# Nanobody contacts with a Pseudooceanicola nanhaiensis DNA breaking-rejoining protein

Target, the DNA breaking-rejoining protein or possibly one domain of it: MPKPLRHILAPLCLAAAIATPAAAHQPGDLRIELDPVAGTATIESSLTGHATADYHFGGRSGQTMSADVAVIAGEGPVFFDVLPPGSDYEAMFVGRTQGRAGRMSLAESGDYTLRLYLWGDAREGGRTVGYRLRVALD

Starting binder, a 118-residue nanobody (VHH): EVQLQESGGGLVQAGGSLRLSCAASGSTSRIYVMGWYRQAPGKQREVVAVIDFKGNTAYVDSVKGRFTISRDNAKNTVYLQMNSLKPEDTAVYYCNVELQRPGGKDEWGKGTLVTVSS

Predicted starting complex, target first:
């Protein structure tokens, strides 16, 4: 049997469906749709230059959240930050200093944001970087 | 907007030390991450060290144990203490700050040259 496909579907199905860097071209916020049984999501998309992608999810106080991001096309780096409900500045996870994978307890209930972005010459040079973001909430 | 003033570069023999400084002025109340990057001739600019607003730091592997990034919040200044310098550390070093806002716009310094001779 293939590995647990709850993360991946021929994974690129998400990419094929609408996995569009158009998030970068359509800069609206996106909502993460977690699998209701496994509590996970896998998102493949891309970012170009200074664009960011904000993925929102509802969390409850006491839950544990984990996420990781990997480059799947182009030359990174790509990072994410996690912002708690209501924050526009203070992050509870800063990818550039804490890594491309994190696990953290949610202190408050509300709408959290995973903000993805490029850094360095990828950002300033306008490169397009494809990424895979995995999120789990238990 | 933020303006950056870098200082501290120069010529140093291998094994020596330098301390780079980058003072930020202007609208500095929203600085989210500060860092140092470097670019050697013919190479892409690479991250050297970053420090976030909570004081967490990260370094590229080639400088761990030799370089220390720090900040002085009262002066809005970030420092890079570079010890045990090697010829491969020769590069133009750039300060970078990111302001907290959608789109993550960065501000870059003009760069300061560090040359490490054998």
């Amino acid at each position: 049997m293939p590995k647990p496909l709850r993360h991946i579907l021929a994974p690129l199905c998400l990419a094929a469906a609408i996995a569009t860097p158009a998030a970068a071209h359509q800069p609206g916020d996106l909502r993460i749709e977690l699998d209701p049984v496994a509590g996970t999501a896998t998102i493949e998309s891309s970012l170009t230059g200074h664009a960011t992608a904000d993925y929102h999810f509802g969390g409850r106080s006491g839950q544990t959240m984990s996420a990781d991001v990997a480059v799947i096309a182009g030359e990174g780096p790509v990072f994410f930050d996690v912002l708690p409900p209501g924050s526009d500045y203070e992050a509870m996870f800063v990818g550039r200093t804490q890594g491309r994978a994190g696990r953290m307890s949610l202190a408050e209930s509300g709408d959290y944001t995973l903000r993805l972005y490029l850094w360095g010459d990828a950002r300033e040079g306008g490169r397009t970087v494809g990424y895979r973001l995995r999120v789990a909430l238990d | 907007e933020v303006q950056l003033q870098e200082s501290g570069g120069g010529l140093v023999q291998a094994g020596g030390s330098l301390r780079l400084s980058c003072a930020a002025s202007g609208s500095t109340s929203r600085i989210y991450v500060m860092g140092w990057y470097r670019q050697a001739p013919g190479k892409q600019r690479e991250v050297v060290a970053v420090i976030d607003f909570k004081g967490n730091t990260a370094y590229v592997d080639s400088v761990k144990g030799r370089f220390t990034i720090s900040r002085d919040n009262a002066k809005n200044t970030v420092y890079l203490q570079m010890n045990s310098l090697k010829p491969e550390d020769t590069a133009v070093y750039y300060c970078n700050v990111e302001l907290q806002r959608p789109g993550g716009k960065d501000e870059w310094g003009k760069g300061t040259l560090v040359t490490v001779s054998s």

The site on the target included a loop running from Asp88 to Ala91, strand residues such as Asp81 and Val94, a helical stretch bearing Arg96 and Thr97, and a region containing Trp119, Arg123 and Glu124. The starting nanobody met it with its three binding loops, CDR1 to CDR3, and part of its framework. Numbering is sequential along each chain and follows no antibody scheme.

All structures were computed, and each effect was judged from the predicted interface, with nothing measured in a laboratory. Each candidate was built on the best design so far, called the baseline, and compared with it. Residues below belong to the binder unless assigned to the target.

## CDR1 and the far end of CDR3

The first candidate carried Val33Gln in CDR1, where the valine had rested against target Arg96. Per the model, the mutation probably impaired recognition of the target, and it was dropped. The binder could not be placed reliably, so the glutamine's contacts were unknown. A polar amide may have been a poor substitute for a hydrocarbon group beside the arginine's aliphatic stem.

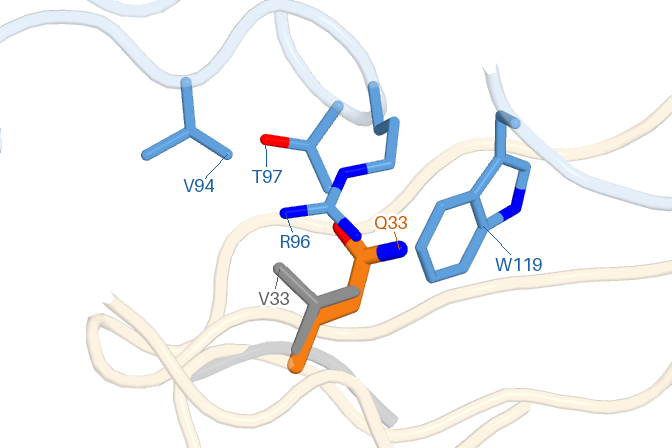
Val33Gln is overlaid on the baseline pose near target Val94, Arg96, Thr97 and Trp119, with the old side chain gray, the new one orange and target residues blue. These views use one predicted model apiece and draw its polar contacts as dashes; a bond that most other predictions lack is treated as absent in the text.

Gly104Ser altered a CDR3 glycine whose backbone had formed a hydrogen bond with target Arg123. The predicted verdict on this candidate was neutral for binding, and the baseline stayed. Ser104 made no consistent contact with the target, suggesting that the backbone bond was dispensable.

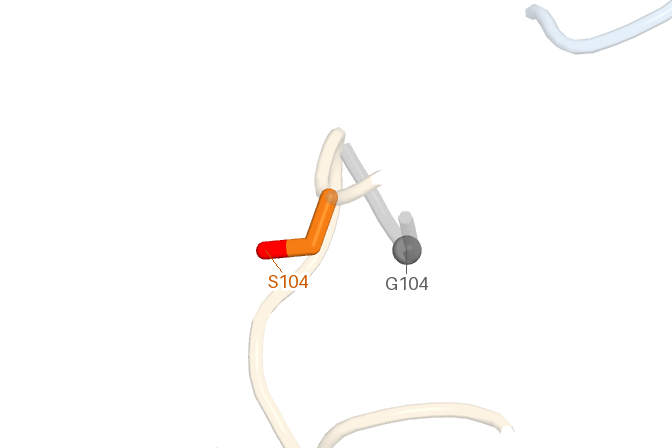
Gly104Ser is shown with the baseline binder overlaid on the new pose and no target residue near enough to draw.

Asp106Gly removed a CDR3 carboxylate that had formed a salt bridge with target Arg123 while lying near the like charge of target Glu124. Binding was computed to be essentially unaltered, and the mutation was not kept. Gly106 had no lasting contact with the target. Losing an attraction and a repulsion together may have left little net change.

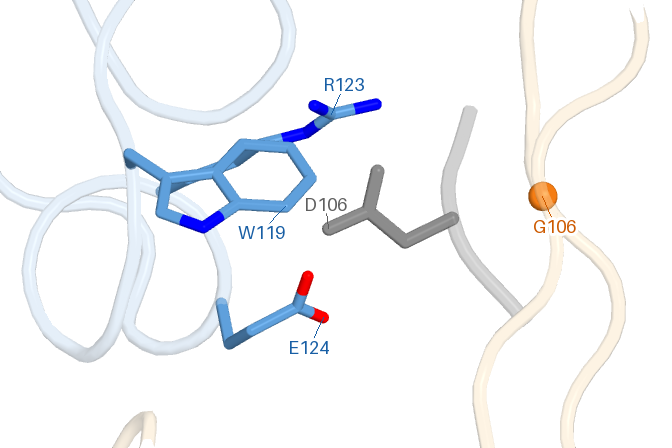
Asp106Gly is shown with target Trp119, Arg123 and Glu124.

Arg30His and Tyr32Leu were introduced together in CDR1. Arg30 had only grazed target Asp88 and Tyr89, whereas Tyr32 had hydrogen-bonded to target Asp81 and lain against target Tyr89 and Ala91. The resulting complex was predicted to be looser than that of the baseline, and both mutations were discarded. No dependable binding geometry emerged. Leucine lacks the tyrosine's hydroxyl and aromatic ring, a plausible cause, although its effect could not be separated from that of His30.

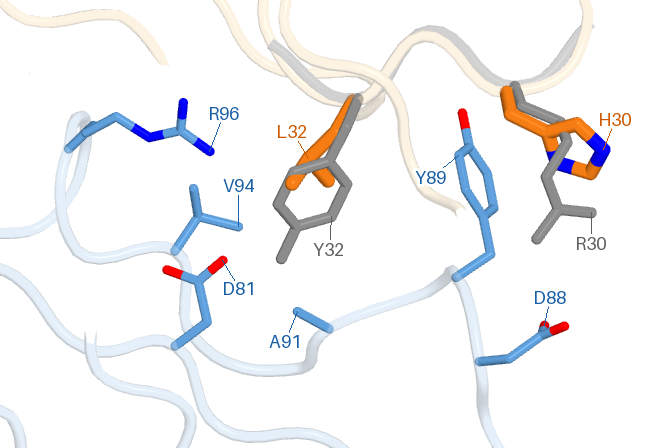
Tyr32Leu and Arg30His are overlaid on the baseline pose near target Asp81, Asp88, Tyr89 and Ala91.

Val33Leu lengthened the CDR1 side chain that sat against target Arg96. According to the model, it probably enhanced recognition by a large margin, and the candidate became the baseline. Leu33 kept the contact with target Arg96 and also reached target Trp119. Elsewhere, Asn56 settled against target Thr97, while Tyr37 lost its hydrogen bond to target Trp119, Val50 its packing with target Thr97, and Trp108 its packing with target Glu124. Since glutamine was also longer than valine but had fared poorly, the benefit probably came from added reach combined with nonpolar character.

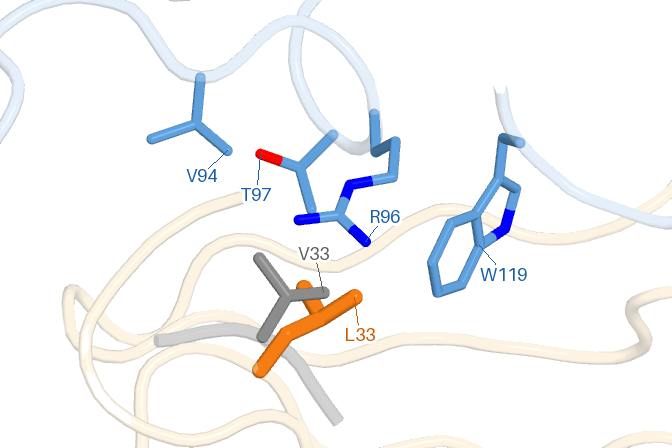
Val33Leu is shown with target Val94, Arg96, Thr97 and Trp119.

## Around target Thr97 and Tyr89

The next candidate combined Asp52Ser in CDR2 with Asn96Ala in CDR3. Asp52 had fitted against target Val94 and Thr97 and hydrogen-bonded to the latter, while Asn96 had only brushed target Trp119. The pair was predicted to be strongly destabilizing for binding and was rejected. The model found no convincing placement for the binder. Serine, shorter and uncharged, may have failed to replace the aspartate's interactions, but a contribution from Ala96 could not be excluded.

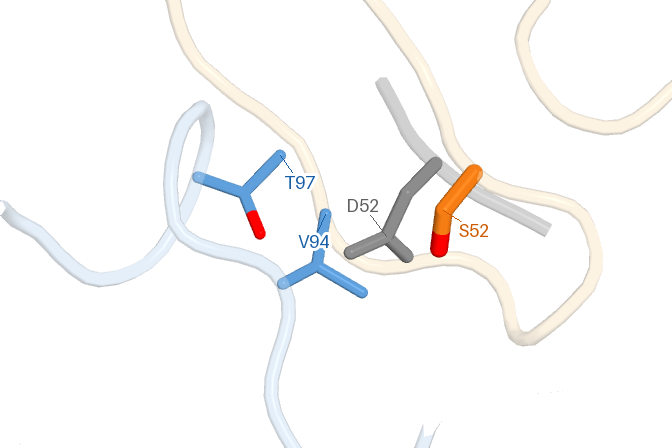
Asp52Ser is shown with target Val94 and Thr97.

Ile31Pro changed a CDR1 residue whose backbone had hydrogen-bonded to target Tyr89. The computation gave about the same binding, so isoleucine was retained. Pro31 touched target Tyr89 only lightly, and Arg30 lost its packing against that ring as Gln100 gained it. These exchanges may have roughly cancelled.

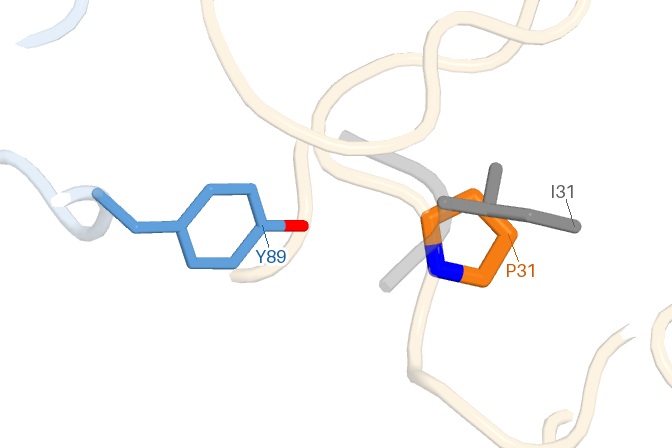
Ile31Pro is shown with target Tyr89.

Ala58Lys placed a long, positively charged side chain in CDR2, where the alanine had rested on target Thr97. The modelled complex was likely no different in strength from that of the baseline, which was kept. Lys58 made only glancing contact with target Arg96 and Thr97. Its flexibility may have let the charge point toward solvent at little cost.

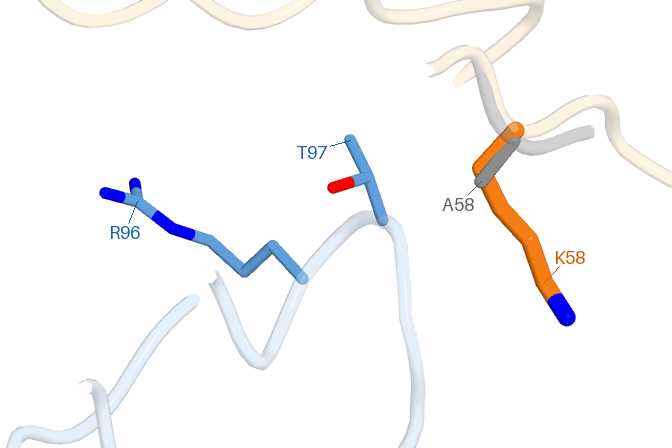
Ala58Lys is shown with target Arg96 and Thr97.

Gln100Asn shortened a CDR3 amide side chain that had only skimmed target Tyr89 in the baseline. Per the model, the mutation probably enhanced recognition, and it was carried forward. Asn100 remained at the fringe of target Asp88 and Tyr89. However, Tyr37 regained its hydrogen bond to target Trp119, and Val47 and Val50 closed against the same tryptophan. The asparagine's own contacts did not explain the gain, which may have reflected a small shift in how the binder sat.

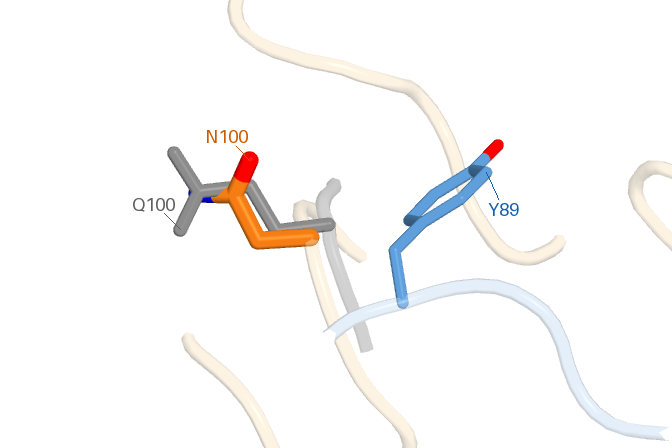
Gln100Asn is shown with target Tyr89.

## CDR2 and CDR3 around the target's helices

Asp52Tyr was paired with Gly103Ser. Asp52 had lain against target Val94 and Thr97, with a hydrogen bond to the threonine, and Gly103 in CDR3 had made marginal contact with target His50, Thr52, Arg96, Tyr117 and Arg123. The computed verdict was severe destabilization of binding, and neither mutation was kept. No reliable arrangement of the complex was found. A bulky ring may not have fitted the space used by aspartate, though replacing the glycine could also have constrained CDR3.

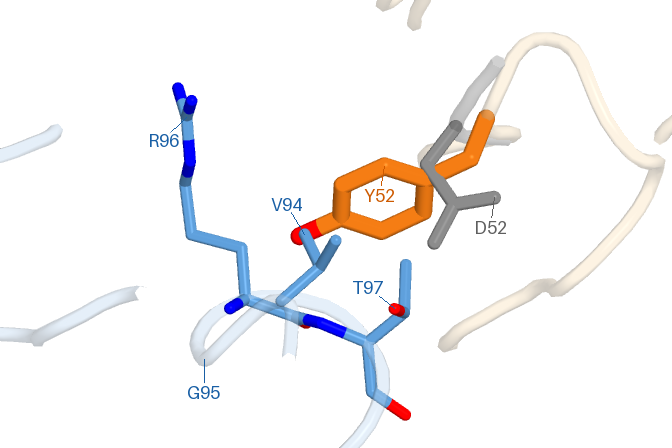
Asp52Tyr is overlaid on the baseline pose near target Val94, Gly95, Arg96 and Thr97.

Lys54Trp replaced a CDR2 lysine that had hydrogen-bonded to the backbone of target Ala91 and Met92. Far weaker binding was computed, and the lysine stayed. The pose was too uncertain to assign contacts to Trp54. A flexible chain ending in an ammonium group is well suited to backbone carbonyls, and a rigid indole probably could not reproduce that fit.

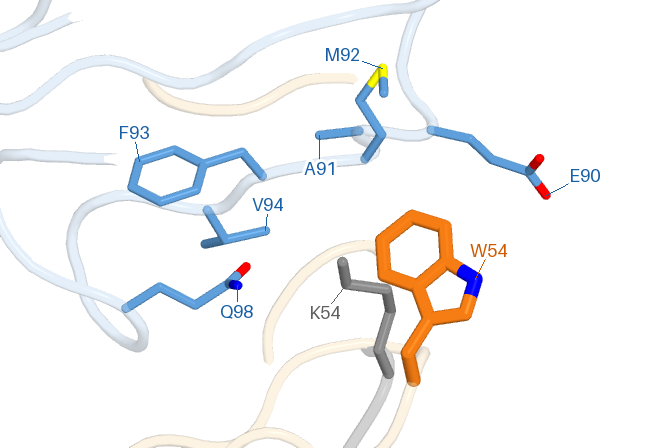
Lys54Trp is shown with target Glu90, Ala91, Met92, Phe93, Val94 and Gln98.

Glu98Ala truncated the CDR3 glutamate that had formed salt bridges with target Arg96 and Arg123. The complex bearing this mutation was predicted to be much looser than that of the baseline, and the candidate was set aside. The binder no longer had a well-defined position. Alanine cannot pair with either arginine, so the result suggested that this charge, unlike that of Asp106, anchored the interface.

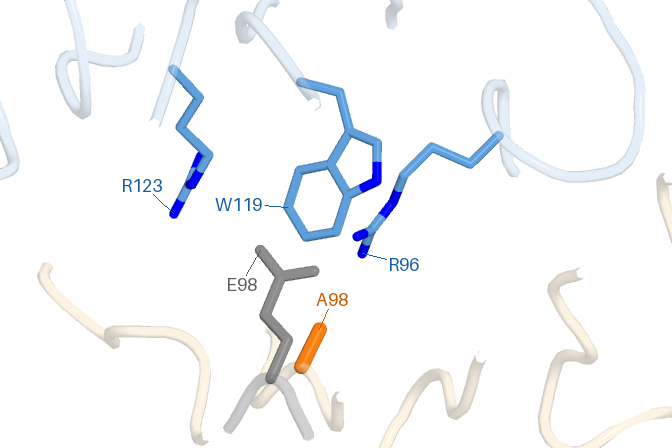
Glu98Ala is shown with target Arg96, Trp119 and Arg123.

## The target surface from Val94 to Trp119 and its margins

Met34Glu in CDR1 was combined with Val50Pro in CDR2. Met34 had made no persistent target contact, and Val50 had leaned on target Trp119. By the model's estimate, the pair probably enhanced recognition, and both mutations entered the baseline.

Glu34 likewise had no regular partner on the target, whereas Pro50 lay against both target Thr97 and Trp119. Leu33 regained packing with target Trp119, which had lapsed in the preceding baseline, and Asn56 moved from target Thr97 to target Gln98. Pro102 lost contact with target Asp81, and Asp106 lost its salt bridge to target Arg123. A snug fit of the compact proline ring was a plausible explanation, but neither mutation was tested alone.

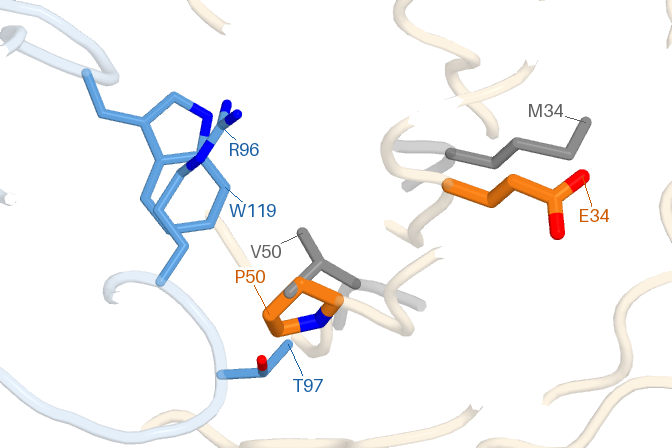
Val50Pro and Met34Glu are shown with target Arg96, Thr97 and Trp119.

Asp52Glu added a methylene group to the CDR2 residue that adjoined target Val94 and hydrogen-bonded to target Thr97. The prediction classed it as strongly destabilizing for binding, and aspartate was retained. No trustworthy pose was obtained. Because the charge was preserved and nothing else was mutated, the position appeared to depend on side-chain length and geometry.

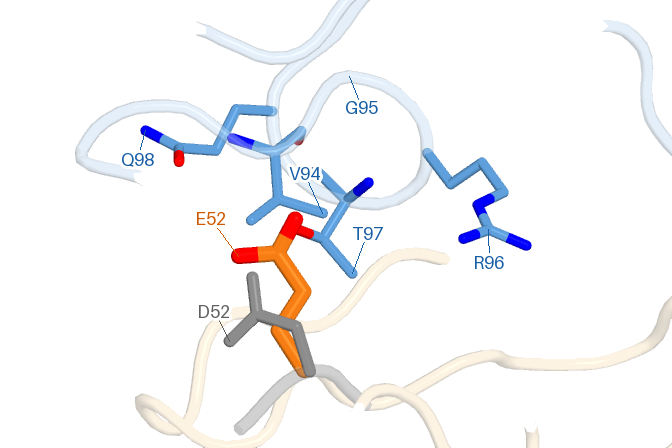
Asp52Glu is overlaid on the baseline pose near target Val94, Arg96, Thr97 and Gln98.

Another candidate combined Asp52Glu with Asn100Ser. In the baseline, Asp52 had engaged target Val94 and Thr97, while Asn100 had just reached target Tyr89. Computed binding was far weaker, and the pair was dropped. The binder again could not be positioned with confidence. Asp52Glu alone had been enough for a large loss, so the result revealed little about Ser100 beyond its failure to compensate.

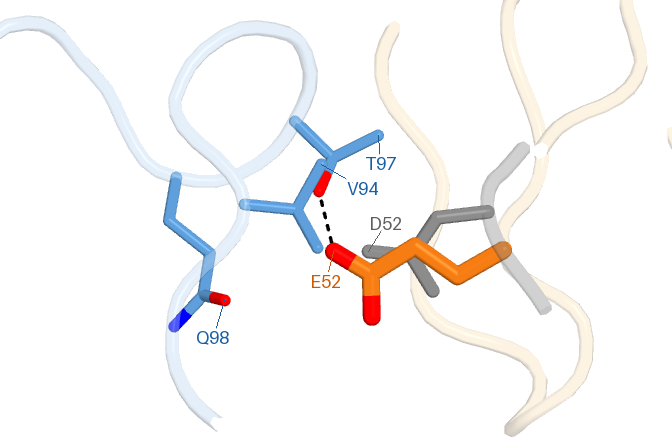
Asp52Glu is shown with target Val94, Thr97 and Gln98.

Ser29Asp in CDR1 was introduced with Asp106Glu in CDR3. Ser29 had lightly touched target Tyr89, and Asp106 had sat near the like charge of target Glu124. The modelled complex was likely tighter than that of the baseline, and both mutations were adopted. Asp29 still only grazed target Tyr89, and Glu106 remained close to target Glu124. These contacts did not explain the improvement, and neither mutation could be credited individually.

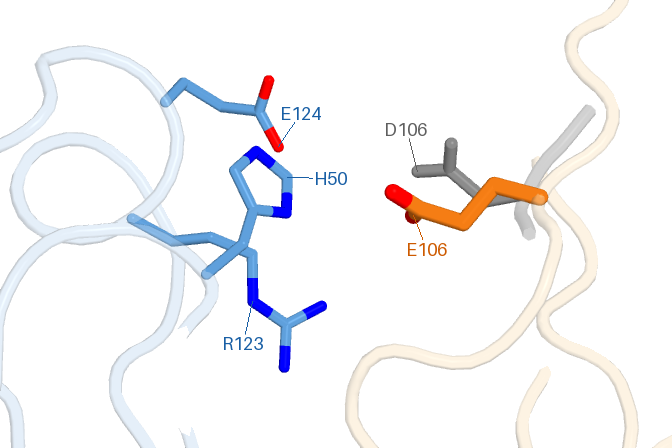
Asp106Glu is shown with target His50, Arg123 and Glu124.

Pro50Asp put a carboxylate where the CDR2 proline had nestled against target Thr97 and Trp119. Per the model, it probably impaired recognition severely, and the baseline was unchanged. The predicted complex was too uncertain to show new contacts. Valine and proline, both nonpolar, had been accommodated here, so the cost of burying a charge beside the tryptophan was a likely cause.

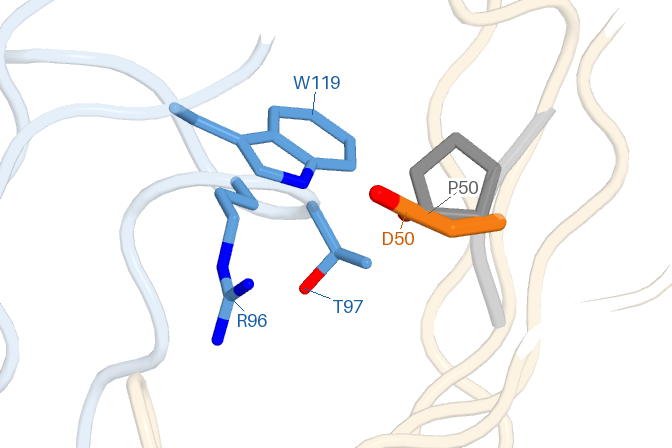
Pro50Asp is overlaid on the baseline pose near target Arg96, Thr97 and Trp119.

## The interface as a whole

The best design carried Ser29Asp, Val33Leu, Met34Glu, Val50Pro, Gln100Asn and Asp106Glu. It was predicted to bind far better than the starting nanobody, and its interface was modelled with confidence.

Sequence of the best design: EVQLQESGGGLVQAGGSLRLSCAASGSTDRIYLEGWYRQAPGKQREVVAPIDFKGNTAYVDSVKGRFTISRDNAKNTVYLQMNSLKPEDTAVYYCNVELNRPGGKEEWGKGTLVTVSS

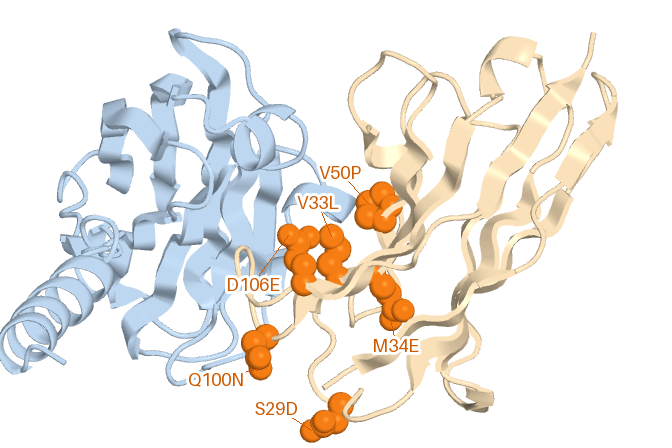
The whole final complex is shown with the target pale blue, the binder pale orange and the side chains that differ from the start as orange spheres.

The predictions favored a binder that covered target Arg96, Thr97 and Trp119 with nonpolar side chains. Leucine at position 33 gave the clearest gain from a single mutation. A compact nonpolar residue suited position 50, although proline was introduced only together with Glu34. Framework Tyr37 and Val47 completed the packing around target Trp119.

Around this patch, the predictions favored precisely placed polar groups: aspartate at position 52 for target Thr97, lysine at 54 for the target backbone at Met92, and glutamate at 98 for target Arg96 and Arg123. Tyrosine at 32, facing target Asp81 and Tyr89, also appeared worth keeping, on the weaker evidence of a double mutation. Asparagine was preferred to glutamine at 100, and Asp29 with Glu106 was favored as a pair, for reasons their own contacts left unclear. Positions 31, 58 and 104 tolerated the substitutions tried without benefiting from them.

The predictions argued against glutamine at 33, aspartate at 50, tryptophan at 54 and removal of the carboxylate at 98. They also disfavored every candidate that replaced Asp52, even with the closely related glutamate.